Interviewer: The target is a type II toxin-antitoxin system RelE/ParE family toxin from Paludibaculum.

Its sequence is: MDFHFADRALERLYTHNEGASKYPAEVVRLFLRRVRHIESAQDIRDLRTPRSLHFEKLSGKLAGLCSLRLNDQCRLIFSEEETKAGKGIAIREISKHYGD

The starting antibody Fv, numbered sequentially along each chain, is: VH: DVQLQESGPSLVKPSQTLSLTCSVTGDSITSTGWSWIRKFPGNRLEYMGYVFTDGSAYYNPSLKSRISITRDTSKNQYYLDLNSVTTEDTATYYCANGDYDYWGQGTLVTVSA VL: DIVLTQSPATLSVTPGNSVSLSCRASQSVDEFVHWYQQKSHESPRLLIKYTSERESGIPSRFRGRGRGTRFRLSINSVETEDFGMYFCQQIVSSPWTFGGGTKLEIK

The two are predicted to dock like this:
């Protein structure tokens, strides 16, 4: 799927491993895996299938956003958007708490 | 703790509909997605389709015009319907959860005149 | 569809020896490959997730490696309970296709 980073720090973390020391190593590894999964997937439904990913549409202040689990404490926050090639993903945040 | 069990006919005639049930215990069928997979003679596995937590389904395009996967949340069961079967649909049919760590025992379905 | 090609189709081995099973994808699947064992009259058993992560209860003699289009499952010091079919599966793009399998049999 097409994707981009809405946060330049996350982009640099993905492309250059820059700023990795700000996170536990486990969180960085899982972030990289989730972004690679997004990149390789054909459809958002490919991200909803694995139970371990805990795909969620968020509510409240975060309405319109989605999340995928990184570990017990962290989630990857993103939104779905339209592109020339169809639907794409805007990666926004590594969040420490659900729905915060 | 999760257990899956396939049930249904072992023999189906060509052109009929093959209908199977997967009974799930130890988890709610609304907590995750569930799949149907079959194994042909000669050991080839085929992913058939998947029912998501919201009740929508994905179908392998090779089966799309013939396949339906549905569920009944009150019975904690999900179902496979495969229309217009031929002898090439003879296989062992498995149900499995979304992470593929729990599988049913499999049920052999033979399509024969 | 992503085609997974497993080789060899059959691998004969004496218990105690080591083997390596191959899975090749028709396009990159990154690290998103699972491995299964299936013994006669049993359901498939998940061995390895995400190329290299052993499922709980899987012996350390099973090891997976690879990335992109080339993957391998190694079994060090094969035991008699290891004989059976082995399948790879890609889990990145639907349909989540399986390889044709490798039969591991006693030499």
């Amino acid at each position: 799927m097409d994707f981009h980073f809405a946060d330049r720090a996350l982009e640099r973390l993905y492309t250059h491993n820059e700023g990795a020391s700000k996170y536990p190593a486990e969180v960085v590894r899982l972030f990289l895996r989730r972004v690679r999964h997004i990149e390789s997937a054909q459809d958002i439904r490919d991200l909803r299938t694995p139970r371990s990913l805990h795909f969620e549409k968020l509510s409240g202040k975060l309405a319109g956003l989605c999340s995928l689990r990184l570990n017990d404490q962290c989630r990857l926050i993103f939104s779905e958007e339209e592109t020339k090639a169809g639907k794409g993903i805007a990666i926004r945040e590594i969040s420490k708490h659900y729905g915060d | 703790d999760v257990q899956l069990q396939e049930s249904g006919p072992s023999l189906v005639k060509p052109s009929q509909t093959l209908s199977l049930t997967c009974s799930v215990t130890g988890d709610s069928i609304t907590s995750t997605g569930w799949s149907w997979i079959r194994k042909f003679p000669g050991n080839r596995l085929e992913y058939m389709g998947y029912v998501f937590t919201d009740g929508s389904a994905y179908y392998n395009p090779s089966l799309k015009s013939r396949i339906s996967i549905t569920r009944d949340t009150s019975k904690n069961q999900y179902y496979l319907d495969l229309n217009s079967v031929t002898t090439e649909d003879t296989a062992t049919y498995y149900c499995a959860n979304g992470d593929y760590d729990y599988w049913g025992q499999g049920t052999l379905v033979t399509v024969s005149a | 569809d992503i085609v997974l090609t497993q080789s060899p189709a059959t691998l004969s081995v004496t218990p105690g020896n080591s083997v390596s099973l191959s899975c090749r994808a028709s396009q990159s699947v990154d690290e998103f490959v699972h491995w299964y064992q299936q013994k006669s009259h049993e359901s498939p058993r998940l061995l390895i997730k995400y190329t290299s992560e052993r499922e709980s209860g899987i012996p350390s003699r099973f090891r997976g490696r690879g990335r992109g289009t080339r993957f391998r499952l190694s079994i060090n010091s094969v035991e008699t309970e290891d004989f059976g079919m082995y399948f790879c599966q890609q889990i990145v793009s639907s349909p989540w296709t399986f390889g044709g399998g490798t039969k591991l049999e006693i030499k």

Designer: Every structure here is a computed model, and every binding outcome is a prediction from those models rather than a measurement.

Interviewer: What happens with heavy-chain Asp99Asn, in CDR-H3?

Designer: It is predicted to impair binding. Asp99 lies against target Arg51 and hydrogen-bonds to the backbone of that residue and of Ser52, whereas the variant has no reliable pose. Asparagine is nearly the same size, which suggests that the negative charge matters.

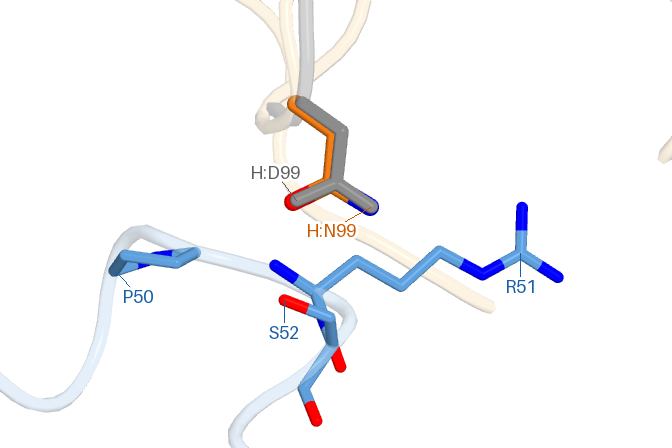
Heavy-chain Asp99Asn is overlaid on the baseline pose near target Pro50, Arg51 and Ser52, with the old side chain gray, the new one orange and target residues blue. In every panel, a dashed line is a polar contact in that particular model; the text goes by what most predictions agree on, which may be fewer bonds.

Interviewer: And heavy-chain Asp99Phe?

Designer: This ranks lower than the baseline, and its placement is uncertain. A phenyl ring cannot take over aspartate's hydrogen bonds to the target backbone, and hydrophobic bulk apparently does not compensate.

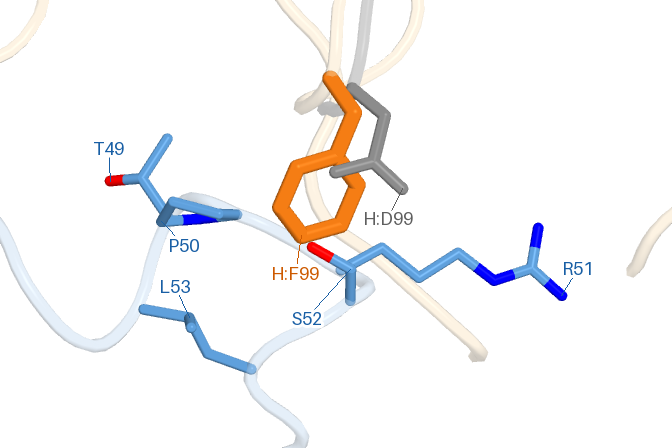
Heavy-chain Asp99Phe is overlaid on the baseline pose beside target Thr49 through Leu53.

Interviewer: How does light-chain Ser93Thr fare, in CDR-L3?

Designer: It is expected to reduce affinity. Ser93 rests against target Gln42. Threonine keeps the hydroxyl and adds a methyl group, but with no dependable model of this complex, the cause is unclear.

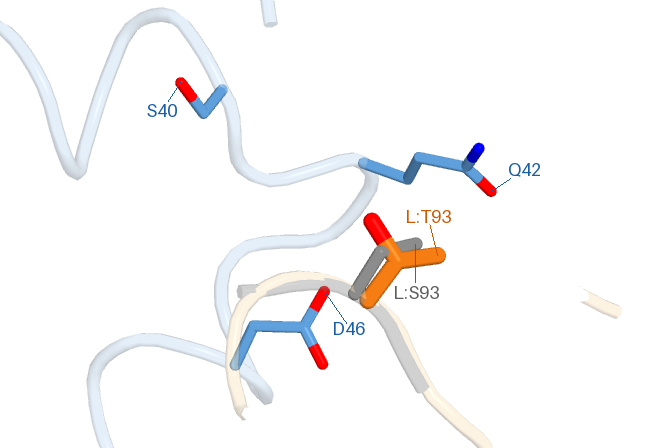
Light-chain Ser93Thr is shown with target Ser40, Gln42 and Asp46.

Interviewer: What about heavy-chain Tyr50Phe in CDR-H2 together with light-chain Tyr50Arg in CDR-L2?

Designer: The pair is predicted to be damaging. Heavy-chain Tyr50 touches target Thr49 and hydrogen-bonds to its backbone, using a hydroxyl that phenylalanine lacks. Light-chain Tyr50 lies against target Arg33, where another arginine could be repelled. The variant has no trustworthy pose, and either replacement could be responsible.

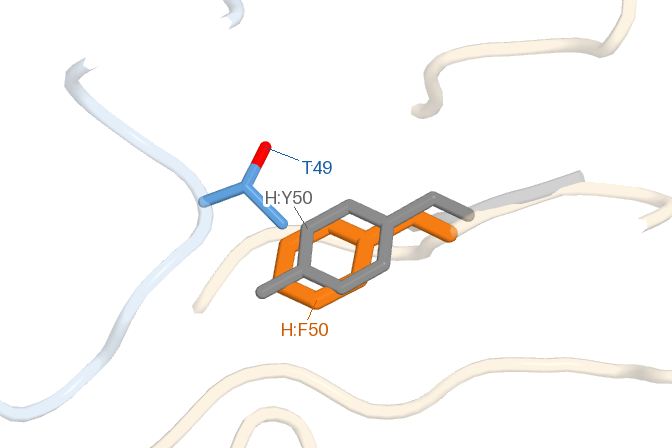
Heavy-chain Tyr50Phe is superimposed on the baseline pose beside target Thr49.

Interviewer: What does light-chain Val92Gly do in CDR-L3?

Designer: It ranks lower. Val92 sits against target Ser40, and the glycine variant cannot be placed with confidence. Removing the side chain probably sacrifices that packing and may loosen the loop.

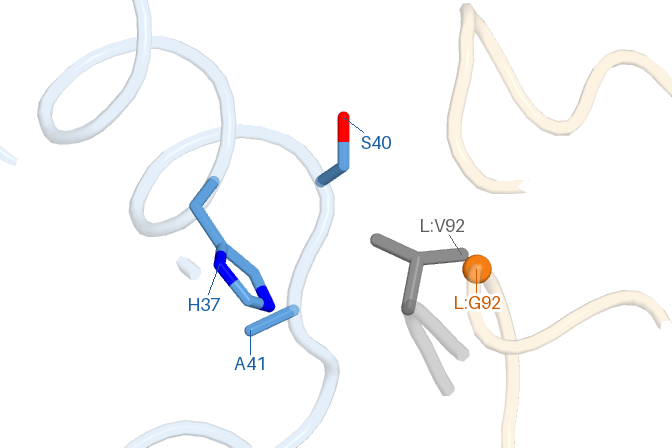
Light-chain Val92Gly is overlaid on the baseline pose near target His37, Ser40 and Ala41.

Interviewer: And light-chain Glu53Gln, in CDR-L2?

Designer: That replacement is predicted to impair binding. Glu53 forms a salt bridge with target Arg33. The variant's contacts are uncertain, but glutamine has similar reach without the charge, so the lost attraction is the likely cause.

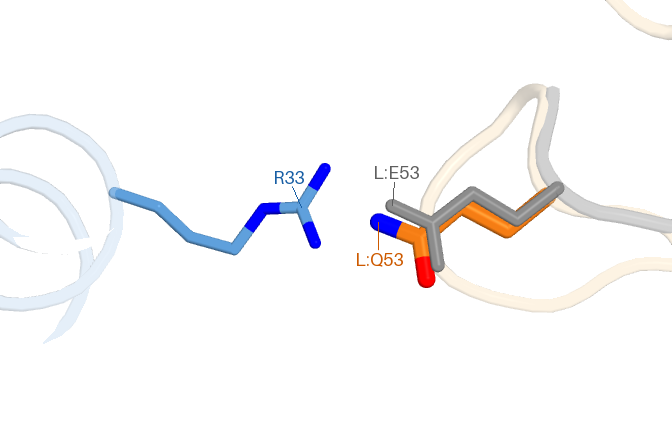
Light-chain Glu53Gln is drawn on the baseline pose with target Arg33.

Interviewer: How does light-chain Glu53Asn compare with the baseline?

Designer: It too ranks lower, again without a settled pose. Asparagine is neutral and shorter, so it cannot preserve the salt bridge to target Arg33 either. The starting design remains the baseline.

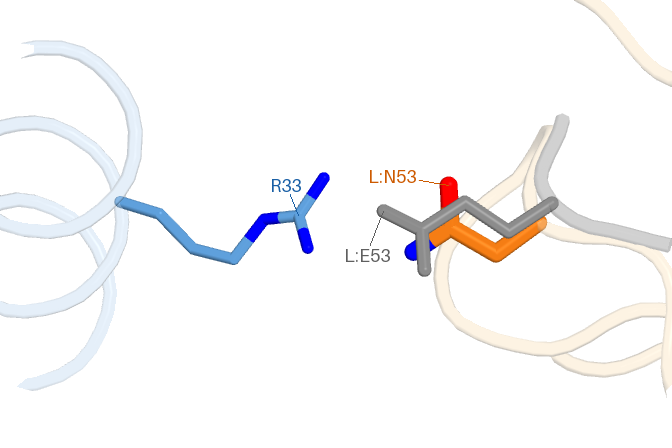
Light-chain Glu53Asn is drawn on the baseline pose with target Arg33.

Interviewer: What about heavy-chain Thr32Asp, in CDR-H1?

Designer: It is expected to enhance affinity greatly, and the variant becomes the baseline. Both threonine and aspartate lie against target Arg51, while heavy-chain Phe52 gains contact with target Thr49. A negative charge near the arginine plausibly helps, although no new salt bridge appears and the contacts only partly explain so large a gain.

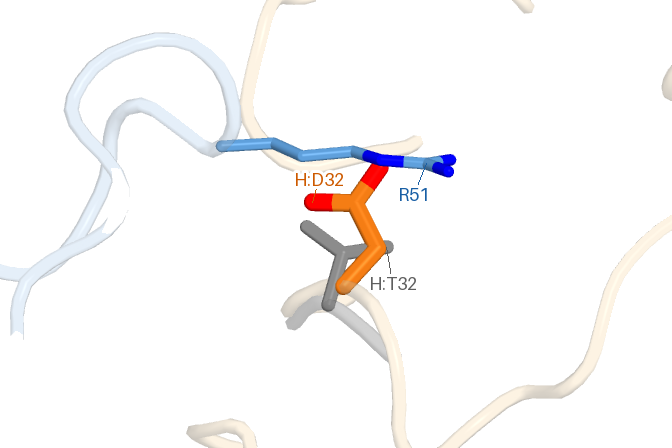
Heavy-chain Thr32Asp is shown beside target Arg51.

Interviewer: How does heavy-chain Thr53Asn fare, in CDR-H2?

Designer: It is predicted to be tolerated, ranking about level with the baseline. Thr53 has no consistent contact with the target, and asparagine only grazes target Arg48, so little changes at the interface. The baseline keeps threonine.

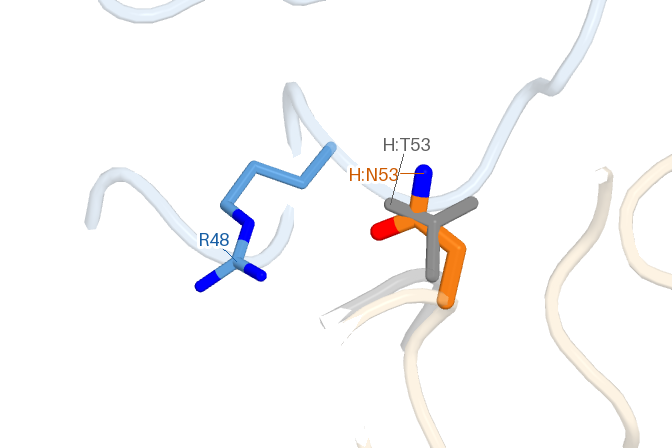
Heavy-chain Thr53Asn appears with target Arg48.

Interviewer: And light-chain Trp96Tyr, in CDR-L3?

Designer: This is predicted to improve binding and is carried forward. Trp96 contacts target Asp46 and Thr49 and hydrogen-bonds to the aspartate. Tyrosine preserves those interactions and adds a hydrogen bond to target Thr49. A smaller ring tipped with a hydroxyl seems to suit this polar patch.

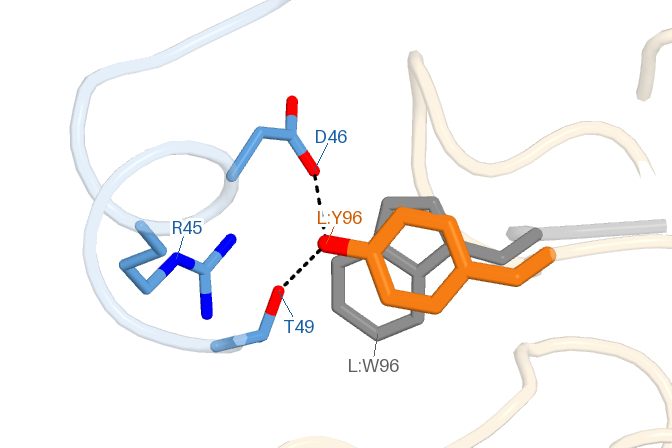
Light-chain Trp96Tyr is shown with target Arg45, Asp46 and Thr49.

Interviewer: What happens with light-chain Val92Ile?

Designer: The variant ranks higher and becomes the baseline. Isoleucine meets target Ser40 as valine does, but the antibody shifts on the target. Heavy-chain Asp32 gains a hydrogen bond to the backbone of target Arg51, while heavy-chain Phe52 and Thr53 gain contact with target Asp46 and Thr49, respectively.

In exchange, heavy-chain Tyr50 loses its bond to the backbone of target Thr49, and target Arg48 loses its packing with heavy-chain Phe52 and its salt bridge with heavy-chain Asp54. Taken with the glycine result, this suggests that aliphatic bulk helps here, perhaps by changing how the whole antibody sits.

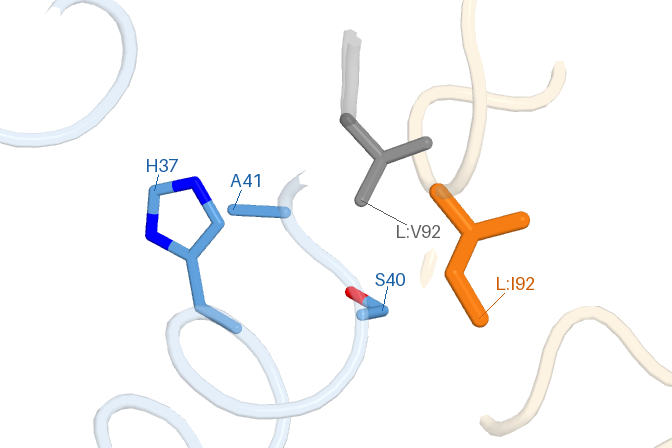
Light-chain Val92Ile appears with target His37, Ser40 and Ala41.

Interviewer: What about combining heavy-chain Phe52Asp and Thr53Asn in CDR-H2?

Designer: Together they are predicted to be advantageous, and both join the baseline. Phe52 lies against target Arg45, Asp46 and Thr49, whereas Asp52 contacts target Thr49 and forms a salt bridge with target Arg48. Heavy-chain position 53 moves from touching target Thr49 to resting against target Arg48 and hydrogen-bonding to its backbone.

Nearby, heavy-chain Gly33 gains a backbone-to-backbone hydrogen bond with target Thr49, and heavy-chain Tyr50 now touches target Arg45 and bonds to the backbone of target Asp46. Heavy-chain Ser56 loses its hydrogen bond to target Arg45, and light-chain Phe32 loses contact with target Arg36. The new charge pairing is a plausible explanation, but Asp52 is never assessed alone, and Thr53Asn alone is neutral on a different baseline, so the credit belongs to the pair.

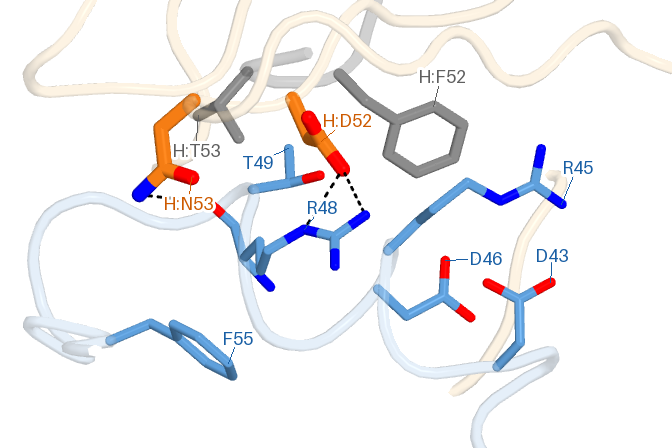
Heavy-chain Phe52Asp and Thr53Asn are shown with target residues including Arg45, Asp46, Arg48 and Thr49.

Interviewer: How does heavy-chain Tyr58Phe, in CDR-H2, fare alongside light-chain Tyr50Arg?

Designer: This variant ranks far lower. Heavy-chain Tyr58 lies against target Arg45 and light-chain Tyr50 against target Arg33, but the variant yields no reliable arrangement. Both pairs containing light-chain Tyr50Arg rank lower, making charge repulsion a suspect, though the missing heavy-chain hydroxyl may also matter.

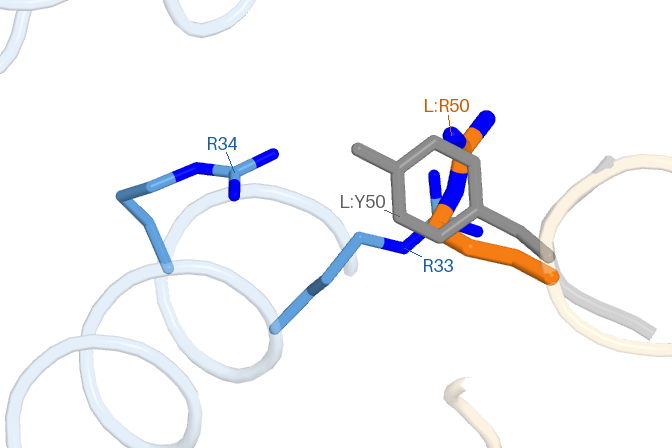
Light-chain Tyr50Arg is overlaid on the baseline pose near target Arg33 and Arg34.

Interviewer: And light-chain Ser94Asp, in CDR-L3?

Designer: It is expected to reduce affinity sharply. Ser94 hydrogen-bonds to target Gln42 through its backbone and to target Asp46 through its side chain. The variant's pose is unresolved, but swapping a hydroxyl donor for a carboxylate probably breaks the latter bond and brings like charges together.

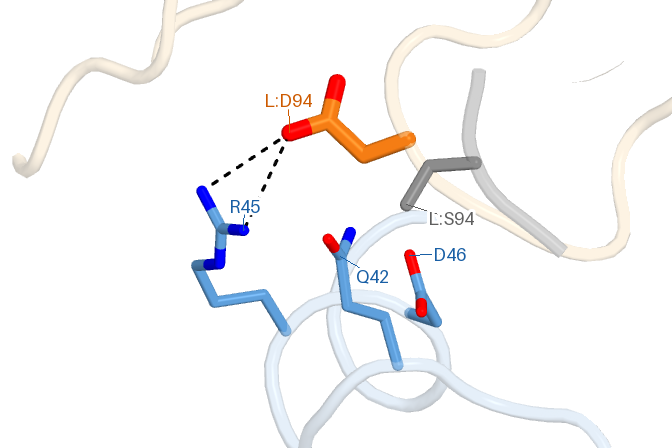
Light-chain Ser94Asp is shown with target Gln42, Arg45 and Asp46.

Interviewer: What does heavy-chain Asn53Ser do?

Designer: Predicted binding is essentially unchanged. Serine keeps the hydrogen bond to the backbone of target Arg48 but gives up the packing against that residue, which therefore seems dispensable. Asn53 stays in the baseline.

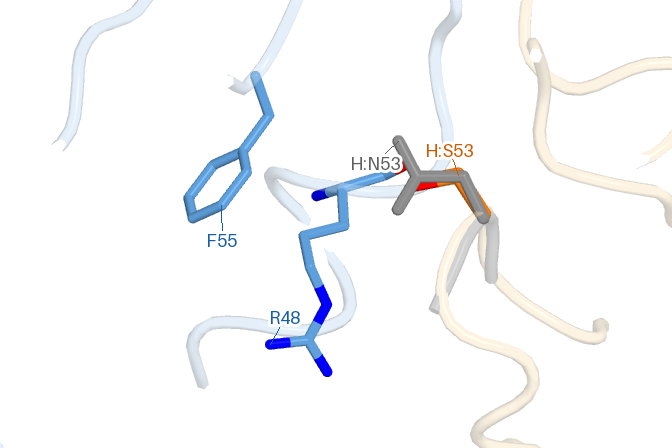
Heavy-chain Asn53Ser appears with target Arg48 and Phe55.

Interviewer: What about light-chain Ser93Thr on the present baseline?

Designer: Here it is predicted to be tolerated, with no real gain, so serine stays. Either residue hydrogen-bonds to the backbone of target Ser40. The same replacement ranks lower in the starting design, where serine rests against target Gln42, so the altered surroundings may now accommodate the methyl group.

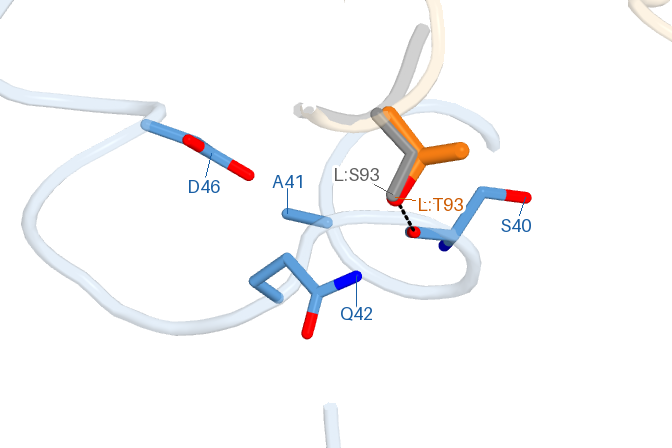
Light-chain Ser93Thr is shown with target Ser40, Ala41, Gln42 and Asp46.

Interviewer: And heavy-chain Asn53Lys in CDR-H2 with heavy-chain Gly98Phe in CDR-H3?

Designer: The combination is predicted to be severely damaging. Lysine retains the bond to the backbone of target Arg48 but leans on target Thr49 instead. Phenylalanine presses against target Thr49 and Pro50, which glycine only brushes, and heavy-chain Asp52 gains a hydrogen bond to target Thr49.

However, heavy-chain Asp32, Gly33 and Tyr50 lose their hydrogen bonds to the target backbone at Arg51, Thr49 and Asp46, respectively. Added bulk may pry that network apart, though neither replacement can be singled out.

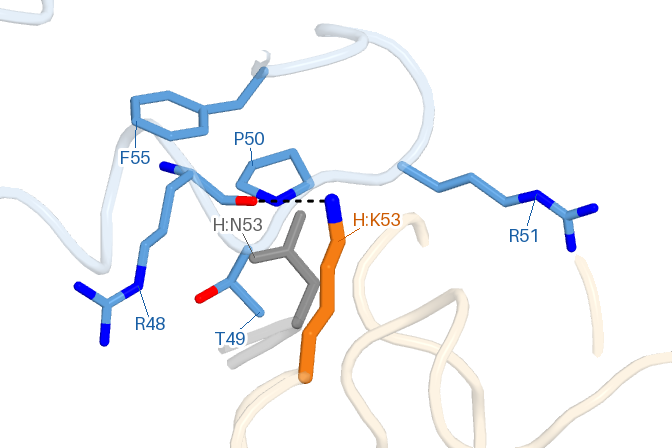
Heavy-chain Asn53Lys appears with target Arg48, Thr49, Pro50, Arg51 and Phe55.

Interviewer: Which design ranks highest overall?

Designer: The one carrying heavy-chain Thr32Asp, Phe52Asp and Thr53Asn with light-chain Val92Ile and Trp96Tyr. It ranks far higher than the start, and its interface is predicted with confidence.

Its sequence is: VH: DVQLQESGPSLVKPSQTLSLTCSVTGDSITSDGWSWIRKFPGNRLEYMGYVDNDGSAYYNPSLKSRISITRDTSKNQYYLDLNSVTTEDTATYYCANGDYDYWGQGTLVTVSA VL: DIVLTQSPATLSVTPGNSVSLSCRASQSVDEFVHWYQQKSHESPRLLIKYTSERESGIPSRFRGRGRGTRFRLSINSVETEDFGMYFCQQIISSPYTFGGGTKLEIK

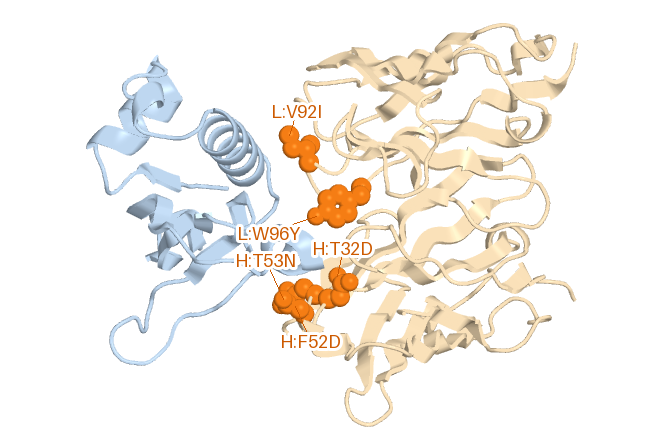
The whole final complex shows the target in pale blue and the antibody in pale orange, with side chains that differ from the start as orange spheres.

Interviewer: What does this target want from a binder?

Designer: The predictions favor acidic side chains facing its arginines: heavy-chain Asp27 and Asp32 at target Arg51, heavy-chain Asp52 and Asp54 at target Arg48, light-chain Glu31 and Glu53 at target Arg33, and light-chain Asp30 at target Arg36. They also favor hydrogen bonds to the target backbone from heavy-chain Asp32, Gly33, Tyr50 and Asp99, with either asparagine or serine serving at heavy-chain position 53. On the light chain, they prefer isoleucine at 92 against target Ser40, and the hydroxyls of Ser94 and Tyr96 toward target Asp46.

They argue against neutralizing heavy-chain Asp99 or light-chain Glu53, stripping the side chain from light-chain position 92, or putting an acid at light-chain position 94, where the target has an acid of its own. More tentatively, since the evidence comes from paired replacements, they disfavor arginine at light-chain position 50 and added bulk at heavy-chain positions 53 and 98.